Editing an antibody against a RecA/RadA family phage recombinase

The surface that this antibody Fv covered on a bacterial RecA/RadA family phage recombinase consisted mostly of loops, with small nonpolar side chains lying among polar and charged ones. All structures and binding outcomes here were predicted by computer, and none was measured.

Target sequence: MAAITKSGTPSLSSATPPPNNRLSGLYAGEVIAAGDACVIKNDGKIYRASGAANDGNAVVDGFAATSAAPGESLSLYWGVNFNYGKNLTPGTSLYLSGTVPGGLDTAPSTGGTTVIGRVVDSTRIYVQKSY

Starting antibody: VH: QVQLVQSGAEVKKPGASVKVSCKVSGYTFKDEIIHWVRQAPGKGLEWMGGFIPLLSYPIYAQKFQGRVTMTEDTSTDTAYMELSSLRSEDTAVYYCATGPFFEYDEDPEYPWGQGTLVTVSS VL: QSVVTQPPSVSAAPGQKVTISCSGSSSNPGFNSWSWYQQLPGTAPKLLIYDGSNRPSGIPDRFSGSKSGTSATLGITGLQTGDEADYYCGTYGYYSYRLVFGGGTKLTVL

Structure prediction before any mutation:
Amino acid sequence: MAAITKSGTPSLSSATPPPNNRLSGLYAGEVIAAGDACVIKNDGKIYRASGAANDGNAVVDGFAATSAAPGESLSLYWGVNFNYGKNLTPGTSLYLSGTVPGGLDTAPSTGGTTVIGRVVDSTRIYVQKSY
Amino acid sequence: QVQLVQSGAEVKKPGASVKVSCKVSGYTFKDEIIHWVRQAPGKGLEWMGGFIPLLSYPIYAQKFQGRVTMTEDTSTDTAYMELSSLRSEDTAVYYCATGPFFEYDEDPEYPWGQGTLVTVSS
Amino acid sequence: QSVVTQPPSVSAAPGQKVTISCSGSSSNPGFNSWSWYQQLPGTAPKLLIYDGSNRPSGIPDRFSGSKSGTSATLGITGLQTGDEADYYCGTYGYYSYRLVFGGGTKLTVL
């Protein structure tokens, strides 16, 4: 089980998504990297989601399109394509990684048992939130 | 090819400050962390902190919090580590090194600078 | 608070195999990446192994790495006198972005 590798800086692969696919007005509670799967925690801040057992981070509220230091603002996205990796196999199902916070894996993890994304082509993925 | 070239050796008195530079070539400052590591004579490696160039954000080891400042100058691709209130125990070789910010790339090198000797003596 | 332990020294004859083990504790052990560094006398450290078992280009395949739980192991086969060096393991926390080194192991080739 291995997280798929980001290539360069992941980014939205299309123009600004519709408001229904974006949640704005959020603040990072830790360092967030572009392309990270993220979760909102009970302090109201954003953290990297994780499929590891019992760490409390298995929900995905969306994906960051920009990197942020703690306290900086960012938006989360879902239902959209990201430029993400290279040499990806189209049609592969993606799950929340249990070994790399904010990362994705081609196999389920203990806490990340649902499909949260799909590979679109050799460089792009389609991402969703948990709900 | 990424190369890290550090500033030259320094001799300082207790209570002074030192600022070590680390010029990075063949690398853009957005994809990796620049770590600062020191090694006292005859001792092991000690992590002092890291700087995330993409975010202009330092993460300091607790031991050095309050005495260390890590910065960058993107116009010259140069990272800096400044250590204040020097003591004789701070005599060491100071290294910069790169490491992953995200996951690992296909062909990572993660080079180290050549080291900068800082001697603190009265 | 993470503490990483490795043996202070190890020795073996030329042509033999040696292993060096590191162990540590972490609240999130699945989110730590293990690396190994070689420091030849009078030189800067050099990366040998990253992410548990991977070798950078230019590192001979007689250097190998593995991990199990909160431990990591460096294996060196076909020992050469040029392998005499200090070897450090390091853990990098993907959660914390912090790097923690072991105390170092002096390898002597007798």

Antibody residues carry HC (heavy chain) or LC (light chain), and residues without a prefix belong to the target. Numbering is sequential along each chain.

At the start, HC I52, HC L55 and HC Y57 in CDR-H2 covered V31 and the stretch from S67 to P70. CDR-H3 reached K6, V31, A33, K86 and V100, while CDR-L1 and CDR-L3 gathered around R48 and P101. Each variant was compared with the parent sequence, the best design up to that point.

Relative to the starting antibody, LC F31Y/Y95R was predicted to favor complex formation, and it became the parent sequence. In CDR-L1, LC F31 had rested on G98, T99 and P101; tyrosine, with its added hydroxyl, hydrogen-bonded to S50 and D55. In CDR-L3, LC R95 kept a backbone hydrogen bond to R48 and gained a salt bridge to E30, which may have offset the nearby positive charge of R48.

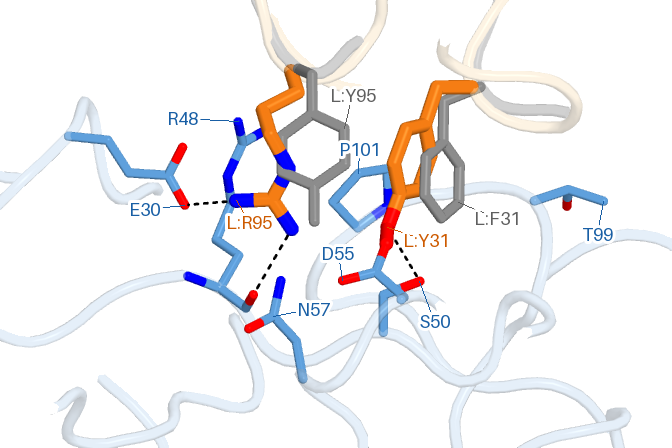
LC F31Y/Y95R, with old side chains gray, new ones orange, and target residues, including E30, R48, S50 and D55, blue. Only one of the repeated predictions is pictured each time, with dashes for its possible hydrogen bonds; some don't hold up in repeat predictions, and the text doesn't count them.

Once HC L55E/Y57Q was introduced, the antibody became a far weaker predicted binder. The original side chains had together covered V31 and S67 to P70, whereas the variant could not be placed reliably. Polar replacements probably suited this largely nonpolar patch poorly.

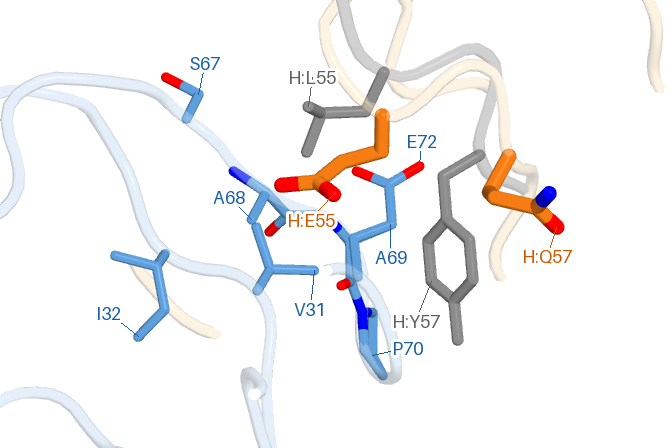
HC L55E/Y57Q, overlaid on the parent pose, near V31, A69 and P70.

Between the parent sequence and HC Y57Q with LC Y31L/Y94F/R95H, the better predicted binder was the parent, by far. No dependable complex emerged. The edits removed the ring lying on V31, the tyrosine bonding to S50 and D55, and the arginine paired with E30, so no single cause could be assigned.

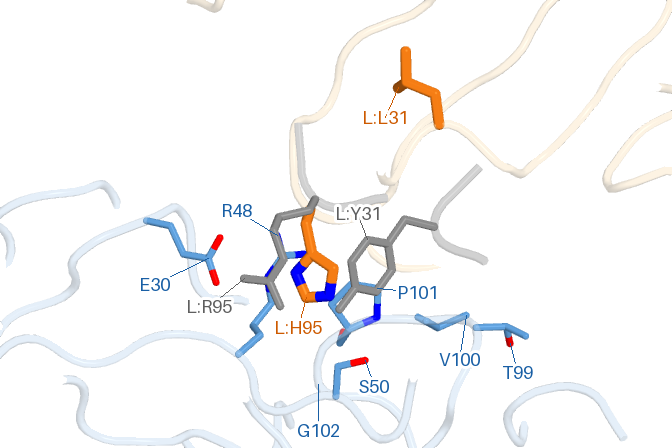
LC Y31L/R95H, overlaid on the parent pose, near E30, R48 and S50.

For HC Y57L/E103W with LC R95K, the computed advantage lay heavily with the parent sequence. HC E103 in CDR-H3 had hydrogen-bonded to the K6 backbone, but the variant's contacts were uncertain. Keeping HC position 57 hydrophobic and LC position 95 positive was not enough in this combination.

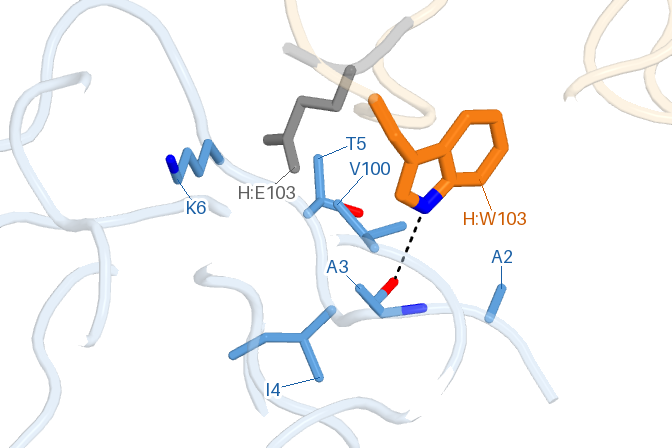
HC E103W near T5, K6 and V100.

With HC Y57R/E106D engineered in, the target was expected to find the antibody a much looser partner. Its position on the target was unresolved. Arginine brought charge to a nonpolar contact, and aspartate shortened the CDR-H3 side chain that had formed a salt bridge with K86; either could have contributed.

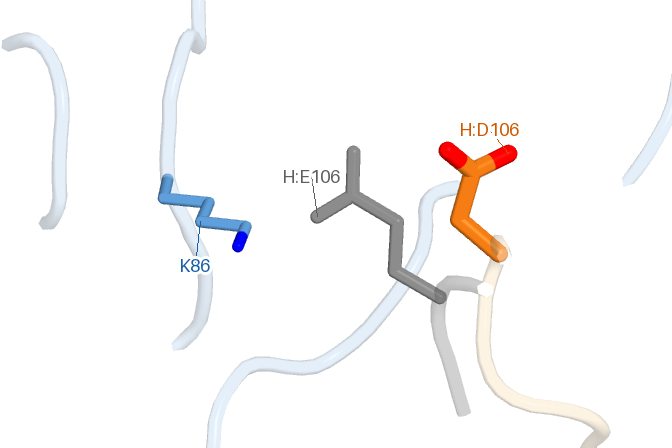
HC E106D, overlaid on the parent pose, near K86.

HC Y57E/F102P looked like a large step backward in predicted binding. It removed rings from the V31 patch and from K6 and A33, and gave no trustworthy arrangement. Proline may also have constrained the CDR-H3 backbone.

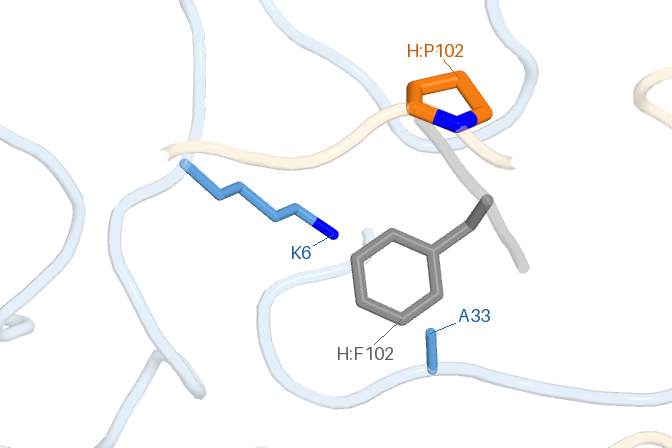
HC F102P, overlaid on the parent pose, near K6 and A33.

Relative to the parent sequence, HC D31E/E103Y with LC G93S/Y97F was predicted to favor complex formation, and all four edits were kept. The longer HC E31 in CDR-H1 hydrogen-bonded to T9, which aspartate had only grazed. HC Y103 stayed against K6 without the backbone bond, LC F97 traded a hydrogen bond to R48 for packing, and LC S93 made no lasting contact. Elsewhere, LC R95 gained a salt bridge to D55, while HC E106 lost its bridge to K86.

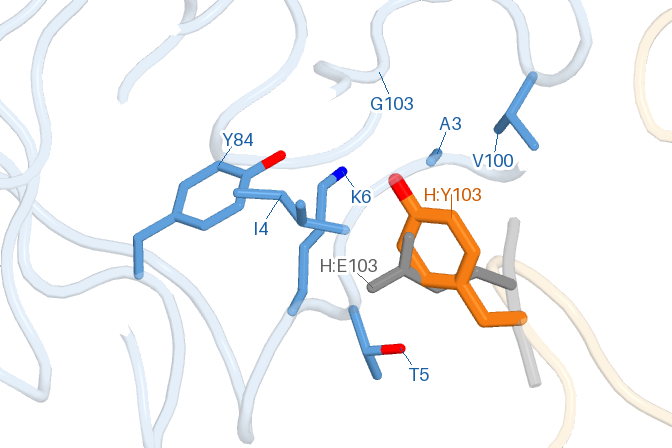
HC E103Y near T5, K6 and V100.

Once HC E106L and LC Y94R were introduced, the antibody became a tighter predicted binder and the new parent sequence. HC E106 had by then only brushed K86, so leucine, which made no stable contact, probably sacrificed little. LC R94 preserved the backbone bond to R48, and also reached V100 and hydrogen-bonded to the T99 backbone, interactions suited to a long hydrogen-bond donor.

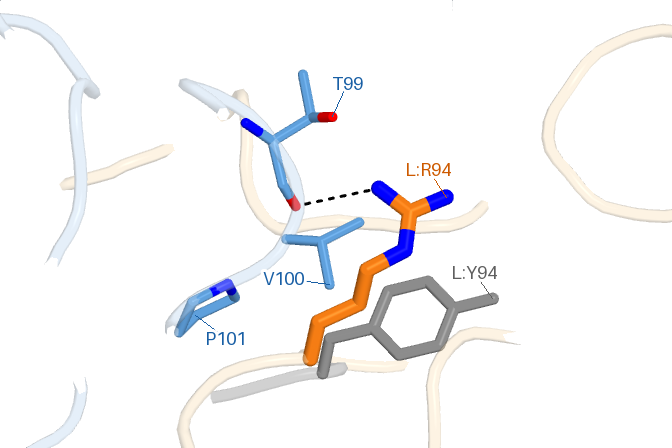
LC Y94R near T99, V100 and P101.

Between the parent sequence and HC Y103V/Y104W, the parent was much the better modelled binder. HC Y103 had lain against A3, T5 and V100, contacts that the short valine did not hold. At HC position 104, tryptophan met T5 where tyrosine had met K6, and the antibody shifted on the target.

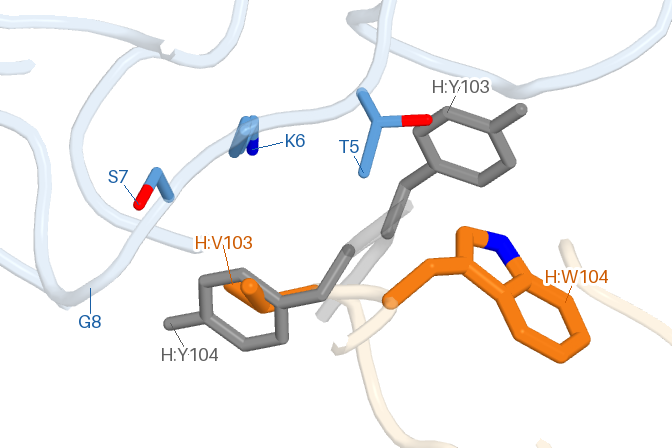
HC Y103V/Y104W near T5 and K6, with the parent overlaid on the new pose.

HC E31P/D105E against the parent sequence was roughly a tie in predicted binding, and the parent was retained. Proline gave up the hydrogen bond to T9, and HC E105 only skimmed the surface where aspartate had packed against T5. Neither original contact therefore seemed essential.

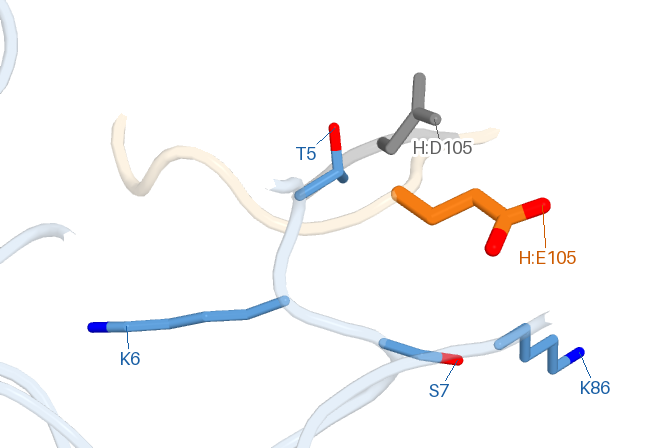
HC D105E near T5, K6, S7 and K86, with the parent overlaid on the new pose.

With HC E31D/L55Y/Y103L engineered in, the target was expected to find the antibody a looser partner. HC Y55 kept the leucine's contacts, but HC D31 lost T9, and HC L103 lost A3, T5 and V100. HC I52 and HC F101 also withdrew from V31, suggesting a poorer fit around that residue.

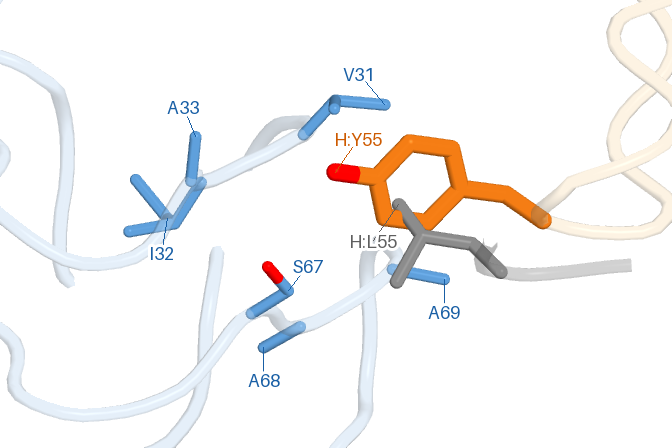
HC L55Y near V31, S67, A68 and A69.

HC T28N/G99Q with LC P56A looked like an improvement in predicted binding and became the parent sequence. These positions, in CDR-H1, CDR-H3 and CDR-L2 respectively, made no persistent target contact before or after, so any effect was presumably indirect. HC F101 gained packing against A33 and S67, and HC F102 against K6, although some contacts with V31, R48 and V100 disappeared.

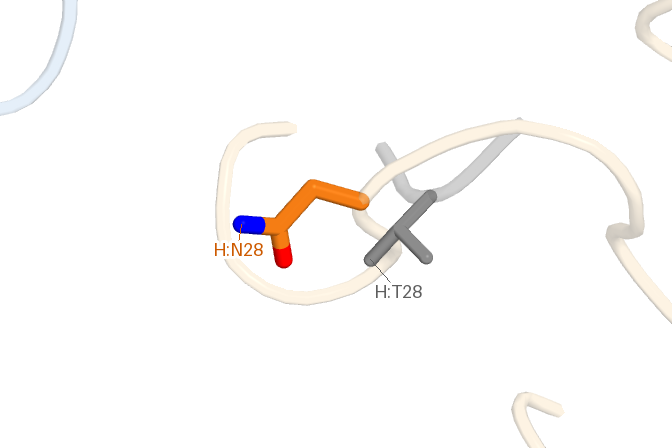
HC T28N, with no target residue close enough to be drawn.

Relative to the parent sequence, HC I52L with LC Y31W/R95L was predicted to disfavor complex formation strongly. HC L52 still touched V31, and LC W31 kept most of the tyrosine's packing, though not with D55. LC L95 retained the backbone bond to R48 but could not form salt bridges to E30 and D55, a plausible main cost.

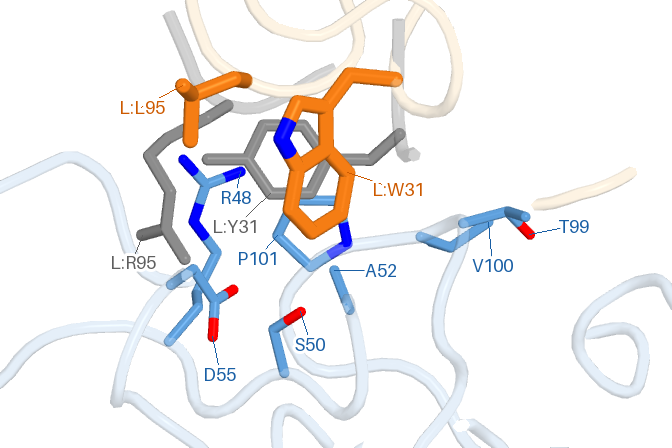
LC Y31W/R95L near R48, S50, D55 and P101.

Once HC L55G/Y104K and LC G30S/R95V were introduced, the antibody became a far weaker predicted binder, with no well-defined placement. LC G30 had been marginal to the interface. The other edits removed the leucine covering S67 to A69, the tyrosine now hydrogen-bonded to D36, and the arginine bridging E30 and D55.

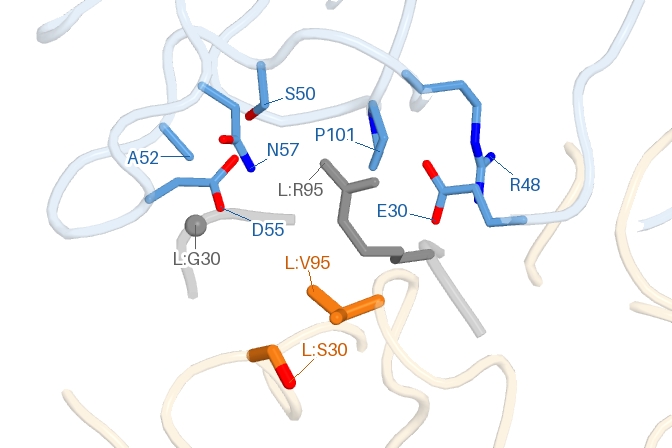
LC G30S/R95V, overlaid on the parent pose, near E30, R48, A52 and D55.

Between the parent sequence and HC F102M with LC Y31G, the better predicted binder was the parent. HC F102 had spanned K6, T9, P10 and A33, whereas methionine held only A33. Glycine left just a glancing contact with T99 and P101. Losing either broad ring could have reduced the buried surface.

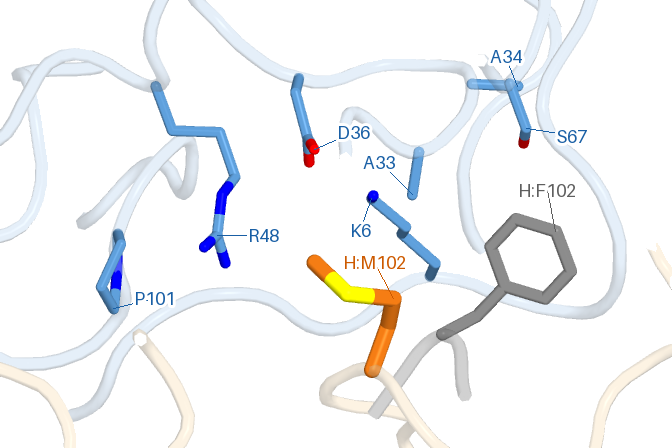
HC F102M near K6, A33 and A34.

For HC Y57V/F102Q with LC G30F, the computed advantage went to the parent sequence by a wide margin. The variant had no reliable binding geometry. Both heavy-chain edits removed aromatic packing, and phenylalanine may have been too bulky for the glycine site in CDR-L1.

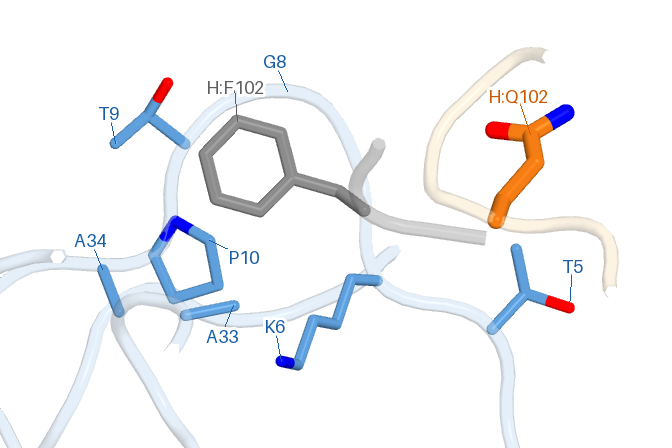
HC F102Q, overlaid on the parent pose, near K6, T9, P10 and A33.

With HC L55Y/Y57W/Y104F engineered in, the target was expected to find the antibody a far looser partner. The complex was too uncertain for its contacts to explain why. Larger rings may have crowded CDR-H2 against the V31 patch, and HC F104 lacked a hydroxyl to offer D36.

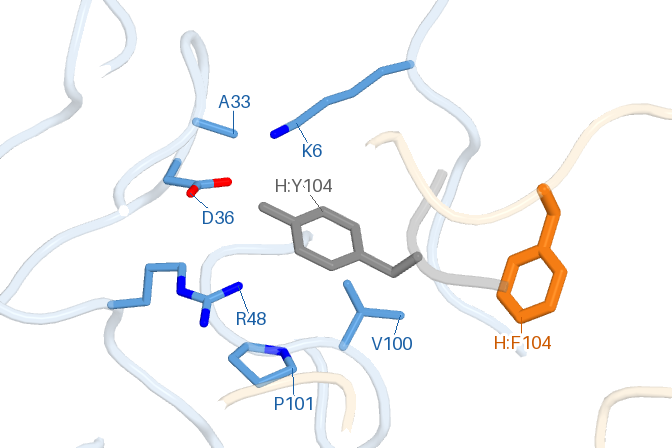
HC Y104F, overlaid on the parent pose, near D36 and V100.

The best design overall carried HC T28N/D31E/G99Q/E103Y/E106L and LC F31Y/G93S/Y94R/Y95R/Y97F. Its predicted binding was far better than at the start, and its interface was modelled with confidence.

Final antibody: VH: QVQLVQSGAEVKKPGASVKVSCKVSGYNFKEEIIHWVRQAPGKGLEWMGGFIPLLSYPIYAQKFQGRVTMTEDTSTDTAYMELSSLRSEDTAVYYCATQPFFYYDLDPEYPWGQGTLVTVSS VL: QSVVTQPPSVSAAPGQKVTISCSGSSSNPGYNSWSWYQQLPGTAPKLLIYDGSNRASGIPDRFSGSKSGTSATLGITGLQTGDEADYYCGTYSRRSFRLVFGGGTKLTVL

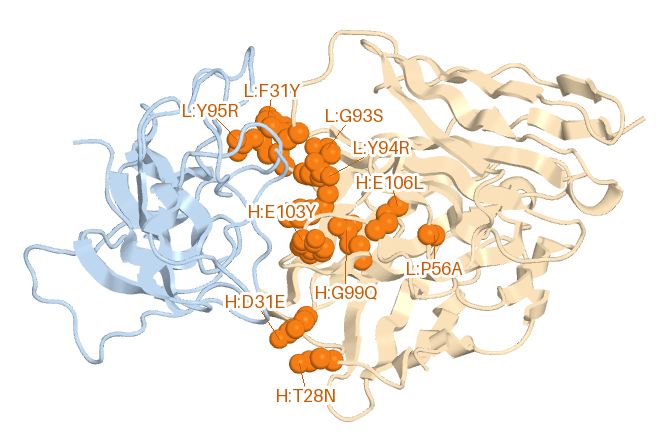
The final complex, with the target pale blue, the antibody pale orange, and side chains that differ from the start as orange spheres.

On the heavy chain, the predictions favored hydrophobic cover for V31, A33 and S67 to P70, supplied by HC I52, HC L55, HC Y57 and HC F101. They also favored aromatic side chains along CDR-H3: HC F102 against K6 and P10, HC Y103 against T5, and HC Y104 hydrogen-bonded to D36. On the light chain, they favored LC Y31 lying across S50, D55 and P101, LC R94 reaching the T99 backbone, and the positive LC R95 pairing with E30 and D55, while the CDR-L3 backbone bonded to R48.

The predictions argued most consistently against replacing HC Y57 or LC R95, since every such variant fared far worse, and also against exchanging the contacting rings of HC F102, HC Y103 or LC Y31 for smaller side chains. Because edits always came in groups, these preferences remained inferences about individual positions.